Student: The target is the copper resistance protein CopC from Rhodospirillales: MIPRRAMFGAPLLIAGPARAHSELRSSEPANGARLTSPPEMLTLRFNEGVWLTAVTLHDEAGRSVRLPLSRDITPRPIEQLAAPALGTGAWRLEWRAISADGHPVRGTIRFTIAPMP

The starting design is a 67-residue minibinder: QLRLLLRAIRRQFGDNPEMADMLIDQLLDAKKQGRLPGRGRERSYRRALRRIARRVRREYRRRRARQ

Predicted starting complex, target first:
């Protein structure tokens, strides 16, 4: 019996090789994080080595900045980037990568920066 | 041999953010349209990847020629 999320958030019938491609395992800031100060570093941790090709930060006004990436093209499971100066508000980090087997993957991390009252 | 092709593509496109973006855009578009072979079809995937990479290089040259 599937527990409290049995409203069908977990259809095992489609659990084919969903684990056959790269996935973002965690990040710093974490998705949904509420920070009291701007981060100095951004970290993306994948389940396998990826070639990260783009990281773009979007502010609340829809303005965006593409972050510079290392010219080292070696696929890596952990990518660390210096954070630009980020103001208060909601931020959306979009990332794009090519997995070790050549397939494209992408995702989004959302976080907020709000000083202590 | 797919790993060698991917390494060559990374070396060729990795210093050029616009080409890398065009590459992943084309791969995502092909995947959305069902035109990327499955993960178990390595030979077919290499062929598709070569075709896409050639198209990206051609389109990039065309954009630069317009500038």
């Amino acid at each position: 019996m599937i527990p409290r999320r049995a409203m069908f958030g977990a259809p095992l019938l489609i659990a084919g090789p969903a684990r056959a491609h790269s996935e973002l395992r965690s990040s710093e800031p974490a998705n949904g994080a509420r920070l009291t100060s701007p981060p100095e570093m951004l970290t993306l941790r994948f389940n396998e080595g990826v070639w990260l090709t783009a990281v773009t930060l979007h502010d609340e006004a829809g303005r965006s900045v593409r972050l510079p990436l290392s010219r080292d093209i070696t696929p890596r499971p952990i990518e660390q980037l210096a954070a630009p100066a980020l103001g208060t508000g909601a931020w959306r980090l979009e990332w794009r990568a090519i997995s070790a087997d050549g397939h494209p993957v992408r995702g989004t991390i959302r976080f907020t920066i709000a000083p202590m009252p | 041999q797919l790993r060698l092709l991917l390494r060559a593509i990374r070396r060729q496109f990795g210093d050029n953010p616009e080409m890398a973006d065009m590459l992943i855009d084309q791969l995502l578009d092909a995947k959305k349209q069902g035109r990327l072979p499955g993960r178990g079809r390595e030979r077919s995937y290499r062929r598709a990847l070569r075709r896409i990479a050639r198209r990206v290089r051609r389109e990039y040259r065309r954009r630069r020629a317009r500038q």

Tutor: Every structure and outcome here is computed, with no experimental confirmation.

Student: Is the mutant with D15→Q, L23→N and L27→Y predicted to bind the target worse?

Tutor: Yes, far worse. In the starting binder, D15 forms a salt bridge with target R71, while L23 and L27 in helix 2 cover target W51, I98 and P104. The mutant can't be placed reliably. More polar side chains may suit that greasy patch poorly, but the changes aren't separable.

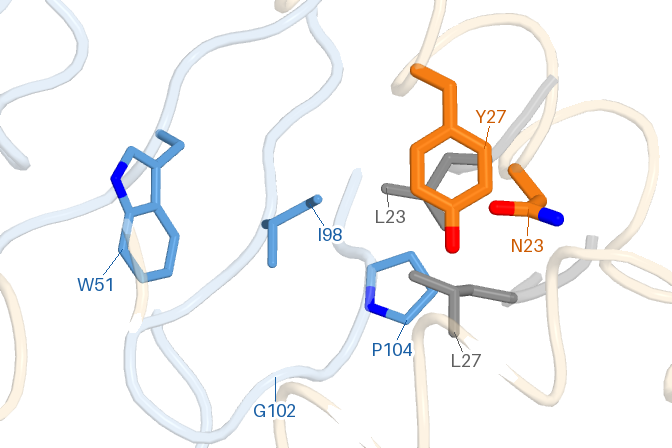
L23→N and L27→Y near target W51, I98 and P104, with old side chains gray, new ones orange and target residues blue. These views use one predicted model apiece and draw its polar contacts as dashes; the text follows the consensus of the predictions, so the two can differ.

Student: What happens to predicted binding if we go with I9→N, D25→A and L36→R?

Tutor: It gets much weaker, with no dependable binding position. Binder I9 and L36 only graze target W51 and P104, while D25 pairs with target R96. Alanine can't keep that salt bridge, and replacing two hydrophobic residues might also unsettle the binder's fold.

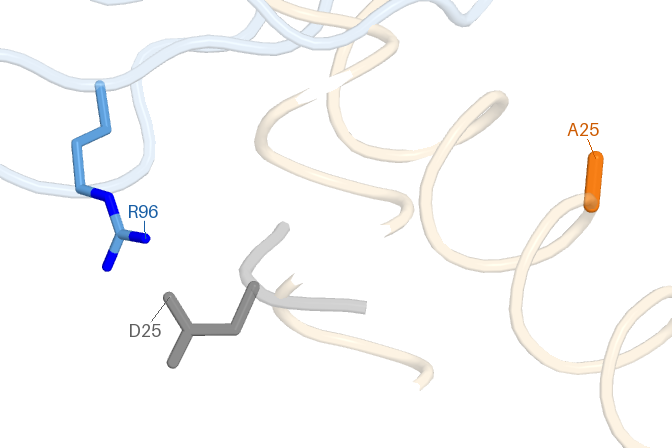
D25→A beside target R96, overlaid on the earlier design's pose.

Student: Quick question: does L28→A improve predicted binding?

Tutor: No, it's expected to bind worse. L28 in helix 2 rests against target P104 and R106, whereas alanine reaches only P104, so the longer side chain probably gives useful coverage. Elsewhere, binder L2 gains contact with target D101, and binder R10 loses target P75.

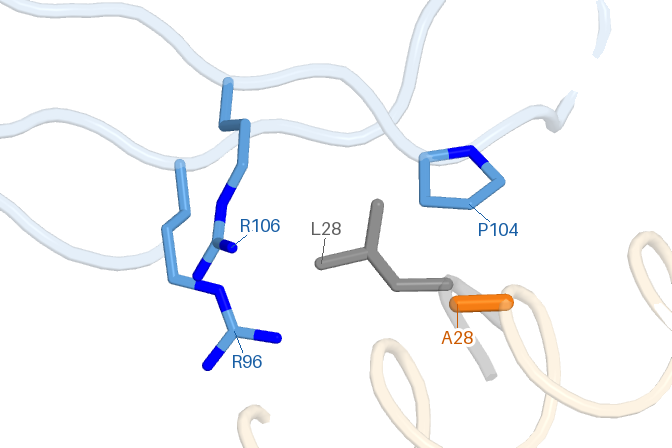
L28→A near target R96, P104 and R106.

Student: Is the K31→E mutant expected to bind worse?

Tutor: Yes, much worse. K31 in helix 2 only brushes target P104, and reversing its charge leaves the complex uncertain. That faint contact doesn't explain so large a drop.

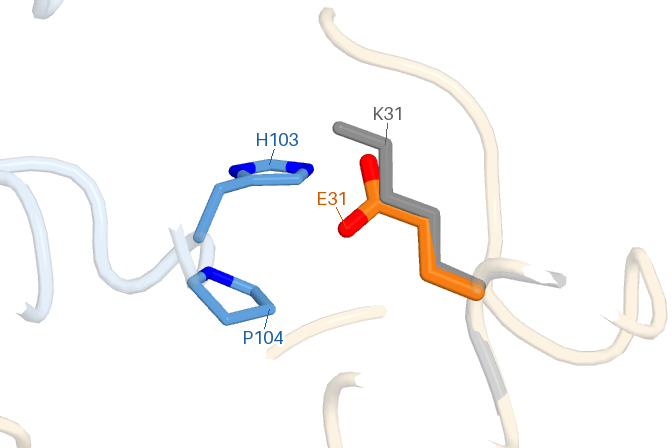
K31→E near target H103 and P104.

Student: What happens in the prediction with R10→M?

Tutor: Nothing really; binding is roughly unchanged, and the starting design remains the current lead. R10 in helix 1 lies against target W51, I73 and P75 and hydrogen-bonds to the I73 backbone. Methionine keeps only W51, so the other contacts seem dispensable. Binder L6 also takes over from L23 in touching W51.

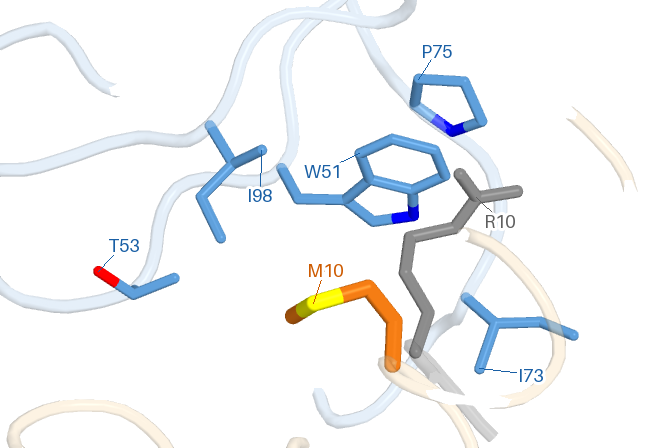
R10→M near target W51, I73 and P75.

Student: Do R11→D, I24→E and K31→V make modelled binding better?

Tutor: No, far worse, and the binder's placement becomes unclear. Binder R11 contacts target I73, K31 skims target P104, and I24 nestles among target R96, A97, I98 and P104. Burying a charge at 24 could be costly, though the other changes may contribute.

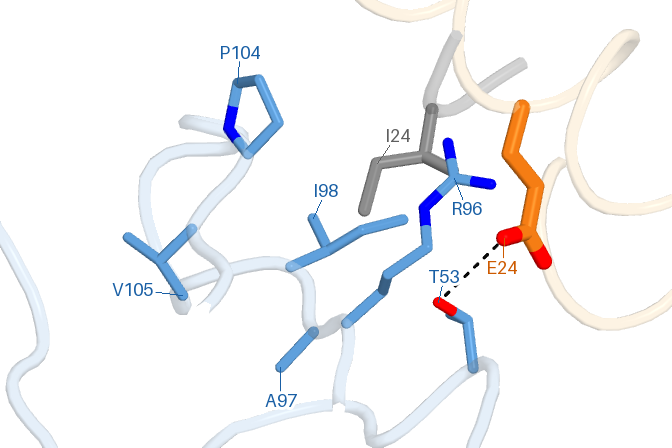
I24→E among target R96, A97, I98 and P104.

Student: Should we expect worse binding from L6→R, R7→E and Q26→D?

Tutor: Yes, far worse, with no trustworthy arrangement to inspect. L6 in helix 1 sits against target D101 and G102. Binder R7 hardly reaches target I73, and Q26 has no consistent partner. Losing the leucine's fit is one possible cause.

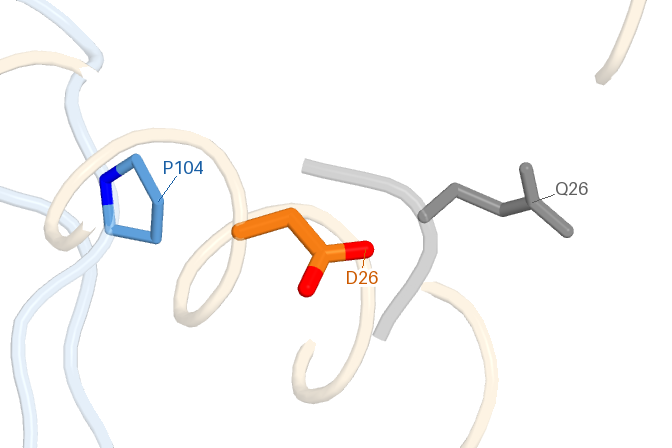
Q26→D with target P104, superimposed on the earlier design's pose.

Student: What happens to computed binding with D15→E, D25→H and R39→E?

Tutor: It weakens sharply, and no clear complex emerges. The original residues form salt bridges with target R71, R96 and D101, respectively. Glutamate at binder loop position 39 might repel D101, but all three pairings are altered at once.

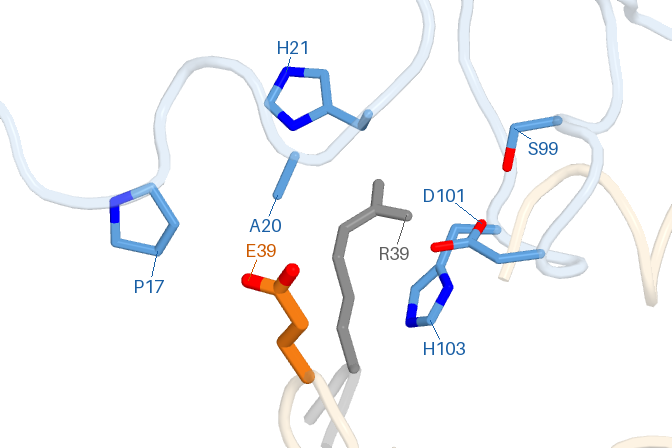
R39→E near target H21, D101 and H103, laid onto the earlier design's pose.

Student: Do F13→R, D25→M and L36→Y strengthen predicted binding?

Tutor: No, it's much weaker, and the docking is unresolved. Binder F13 and L36 lightly touch target W51 and P104, and methionine can't replace D25's salt bridge to target R96. Each mutant lacking D25 fares badly, though always alongside other changes.

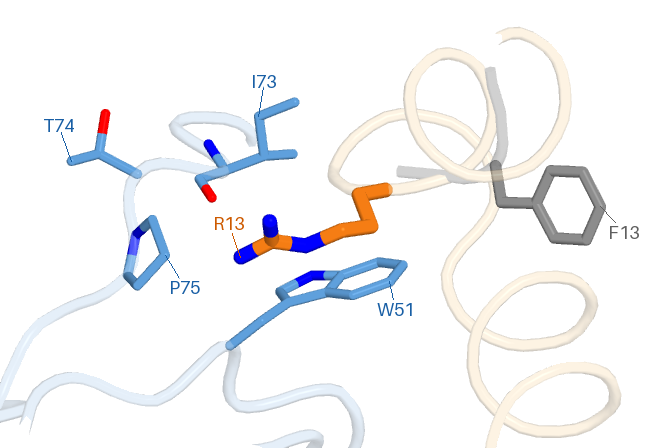
F13→R near target W51, I73 and P75, overlaid on the earlier design's pose.

Student: Is R10→W predicted to bind worse?

Tutor: Yes, far worse, without a reliable placement. Arginine and methionine both fit beside target W51, so this site by target I73 and P75 may accept a flexible chain more readily than a broad, rigid ring.

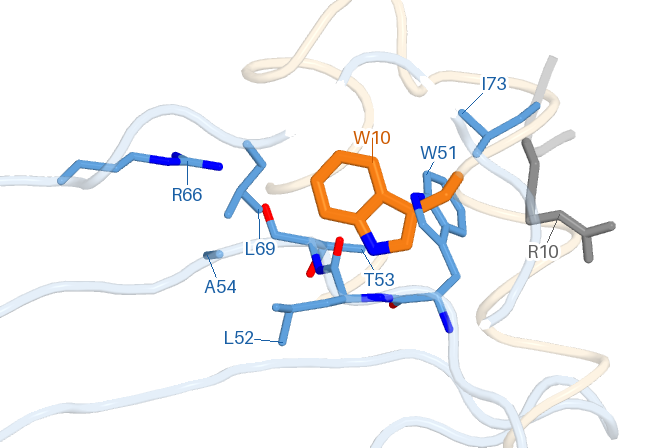
R10→W near target W51, T53 and I73, superimposed on the earlier design's pose.

Student: What happens to modelled binding if we go with L2→R, D15→R and K31→E?

Tutor: It improves, and this mutant becomes the current lead. Where L2 in helix 1 scarcely meets target D101, R2 lies against it and hydrogen-bonds to its backbone. Binder E31 settles against target P104. Position 15 trades its salt bridge for a like charge near target R71, which would normally be unfavorable. R2 is a plausible source of the gain, especially as K31→E does badly alone, but these changes come together.

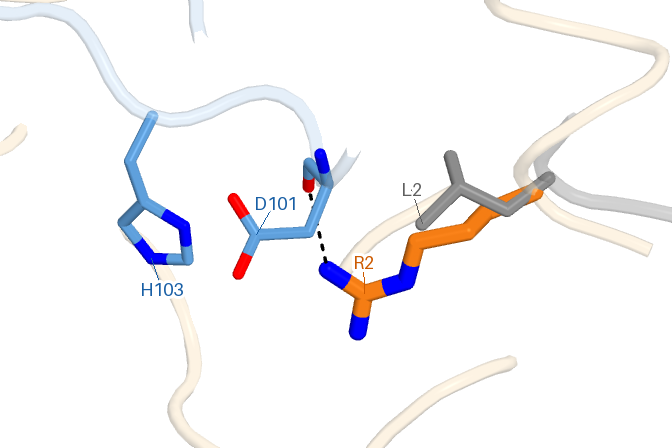
L2→R near target D101 and H103.

Student: Starting from that lead, does L6→V improve predicted binding?

Tutor: No, it's far worse. Valine still touches target D101 and G102, and binder R15 is no longer close to target R71, so the contacts don't explain the loss. Valine's lower preference for helices might matter.

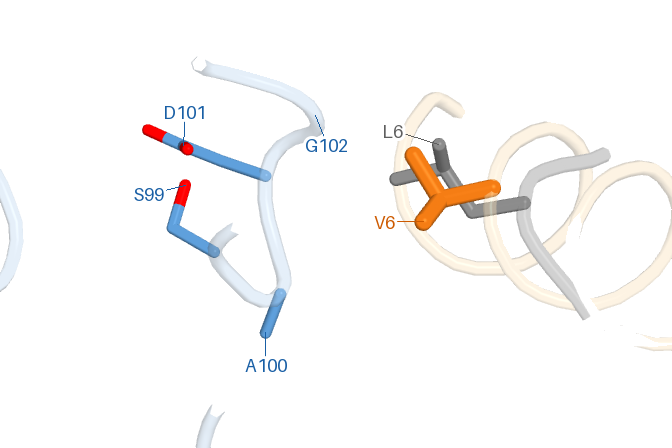
L6→V near target D101 and G102.

Student: Is the L27→M mutant expected to bind worse?

Tutor: No, better, so M27 joins the current lead. Like leucine, it contacts target I98 and P104, and its flexible, unbranched chain may fit that hydrophobic surface more comfortably. Binder D21 also gains a salt bridge with target R96, while binder L6 loses target D101.

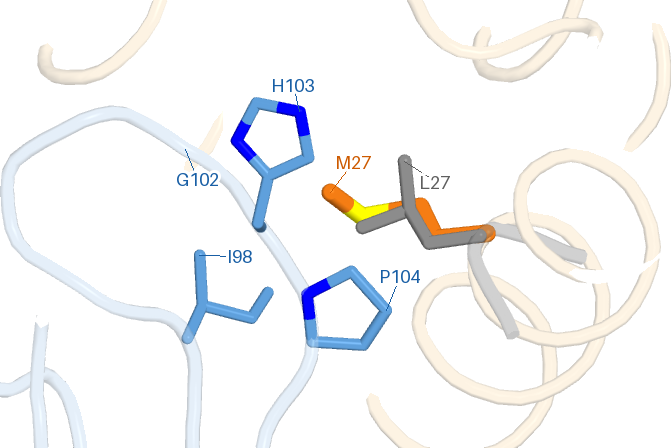
L27→M near target I98 and P104.

Student: What happens to predicted binding with G14→N?

Tutor: It gets much weaker. G14, at the end of helix 1, just skims target W51 and I73. Asparagine contacts I73 and hydrogen-bonds to the target R71 backbone, and binder E31 gains a hydrogen bond to target H103. However, binder R10 loses its bond to I73, and binder Y45 leaves H103. Making room for a side chain may shift the interface.

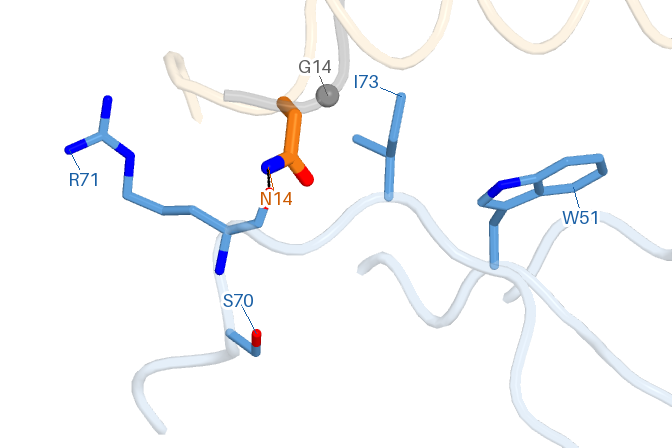
G14→N near target W51, R71 and I73.

Student: Quick question: does L23→F make computed binding better?

Tutor: No, much worse. In the current lead, L23 touches target W51. Phenylalanine reaches target I98 too, but binder R2 and Y45 lose their close fit against target D101 and H103. The larger ring may nudge the binder away from those residues.

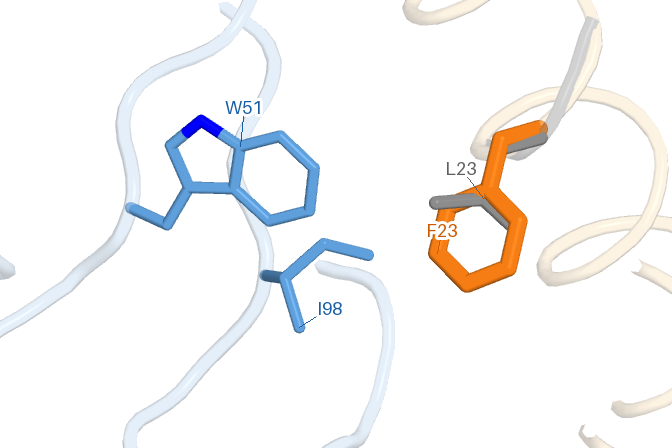
L23→F beside target W51 and I98.

Student: Is R2→Y going to bind worse in the prediction?

Tutor: Yes, far worse. Tyrosine still rests on target D101 but loses the backbone hydrogen bond. New packing of binder D21 and L36 against target R66 and P104 doesn't compensate, which suggests that arginine's hydrogen bond or positive charge matters here.

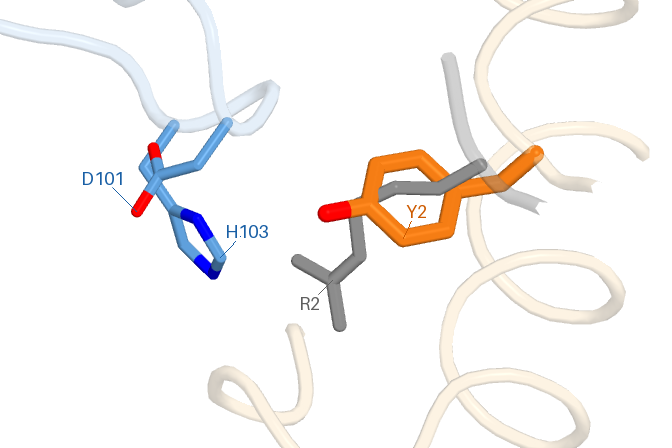
R2→Y near target D101 and H103.

Student: What happens to expected binding with L6→F, I24→V and E31→D?

Tutor: It falls steeply. F6 adds target W51 and I98 to its G102 contact. The smaller V24 keeps target R96 and I98 and gains T53, but loses A97 and P104, while D31 only grazes target H103 and P104. Binder R2, A20 and L36 gain contacts too. Thinner coverage of P104 may be the cost, but no change is isolated.

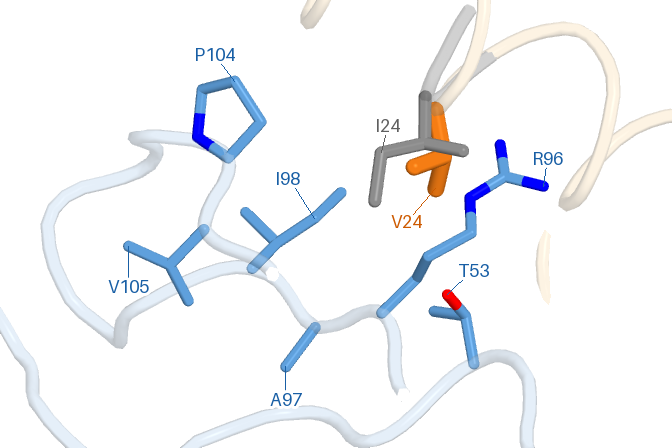
I24→V near target T53, R96, I98 and P104.

Student: Do R2→D, I24→W and R39→P improve predicted binding?

Tutor: No, it stays about the same, so the current lead stands. D2 loses hold of target D101, and P39 gives up a hydrogen bond to target H21. W24 leaves target I98 but spreads across R96, P104, V105 and R106, hydrogen-bonding to the A97 and V105 backbones. Binder R15 gains a bond to the target R71 backbone, while binder D21 and L28 lose target R96 and R106, respectively. Tryptophan may offset the losses, but it isn't tried alone.

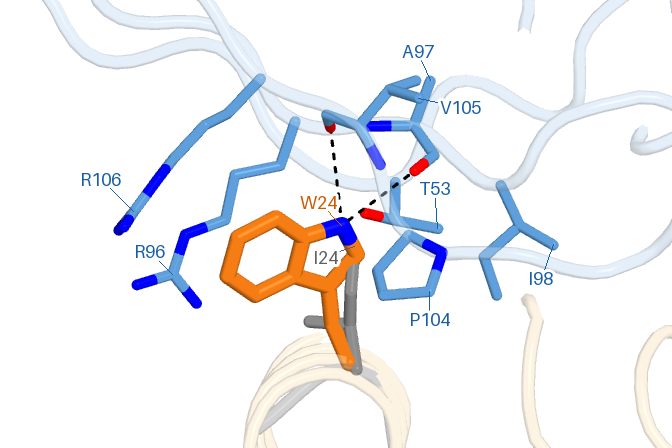
I24→W near target R96, A97, P104, V105 and R106.

Student: Which design comes out best overall?

Tutor: The one carrying L2→R, D15→R, L27→M and K31→E, which has a confidently modelled interface and is predicted to bind far better than the start: QRRLLLRAIRRQFGRNPEMADMLIDQMLDAEKQGRLPGRGRERSYRRALRRIARRVRREYRRRRARQ

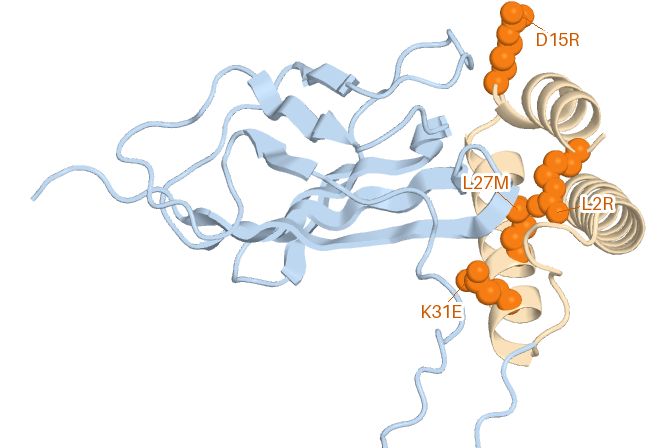
The final complex, with the target pale blue, the binder pale orange and side chains that differ from the start as orange spheres.

Student: So what does this target want from a binder?

Tutor: The predictions favor a hydrophobic face on helix 2, made of L23, I24, M27 and L28, over the target's strand residues W51, I98 and P104. Methionine beats leucine at 27, and leucine beats alanine at 28. Beside that face, the binder's acidic D21 and D25 meet the target's basic R66 and R96.

Around target D101 to H103, they favor binder arginine at 2 and leucine at 6, with Y45 hydrogen-bonding to the target G102 backbone. Binder position 10 seems to need a flexible chain, arginine or methionine, against target W51. Binder R15 and E31 are carried along without evidence that either helps alone.

They disfavor extra bulk at 10, 14 and 23, valine at 6, tyrosine at 2, and combinations that make the hydrophobic face polar. A new contact is worth judging by what the rest of the interface gives up for it.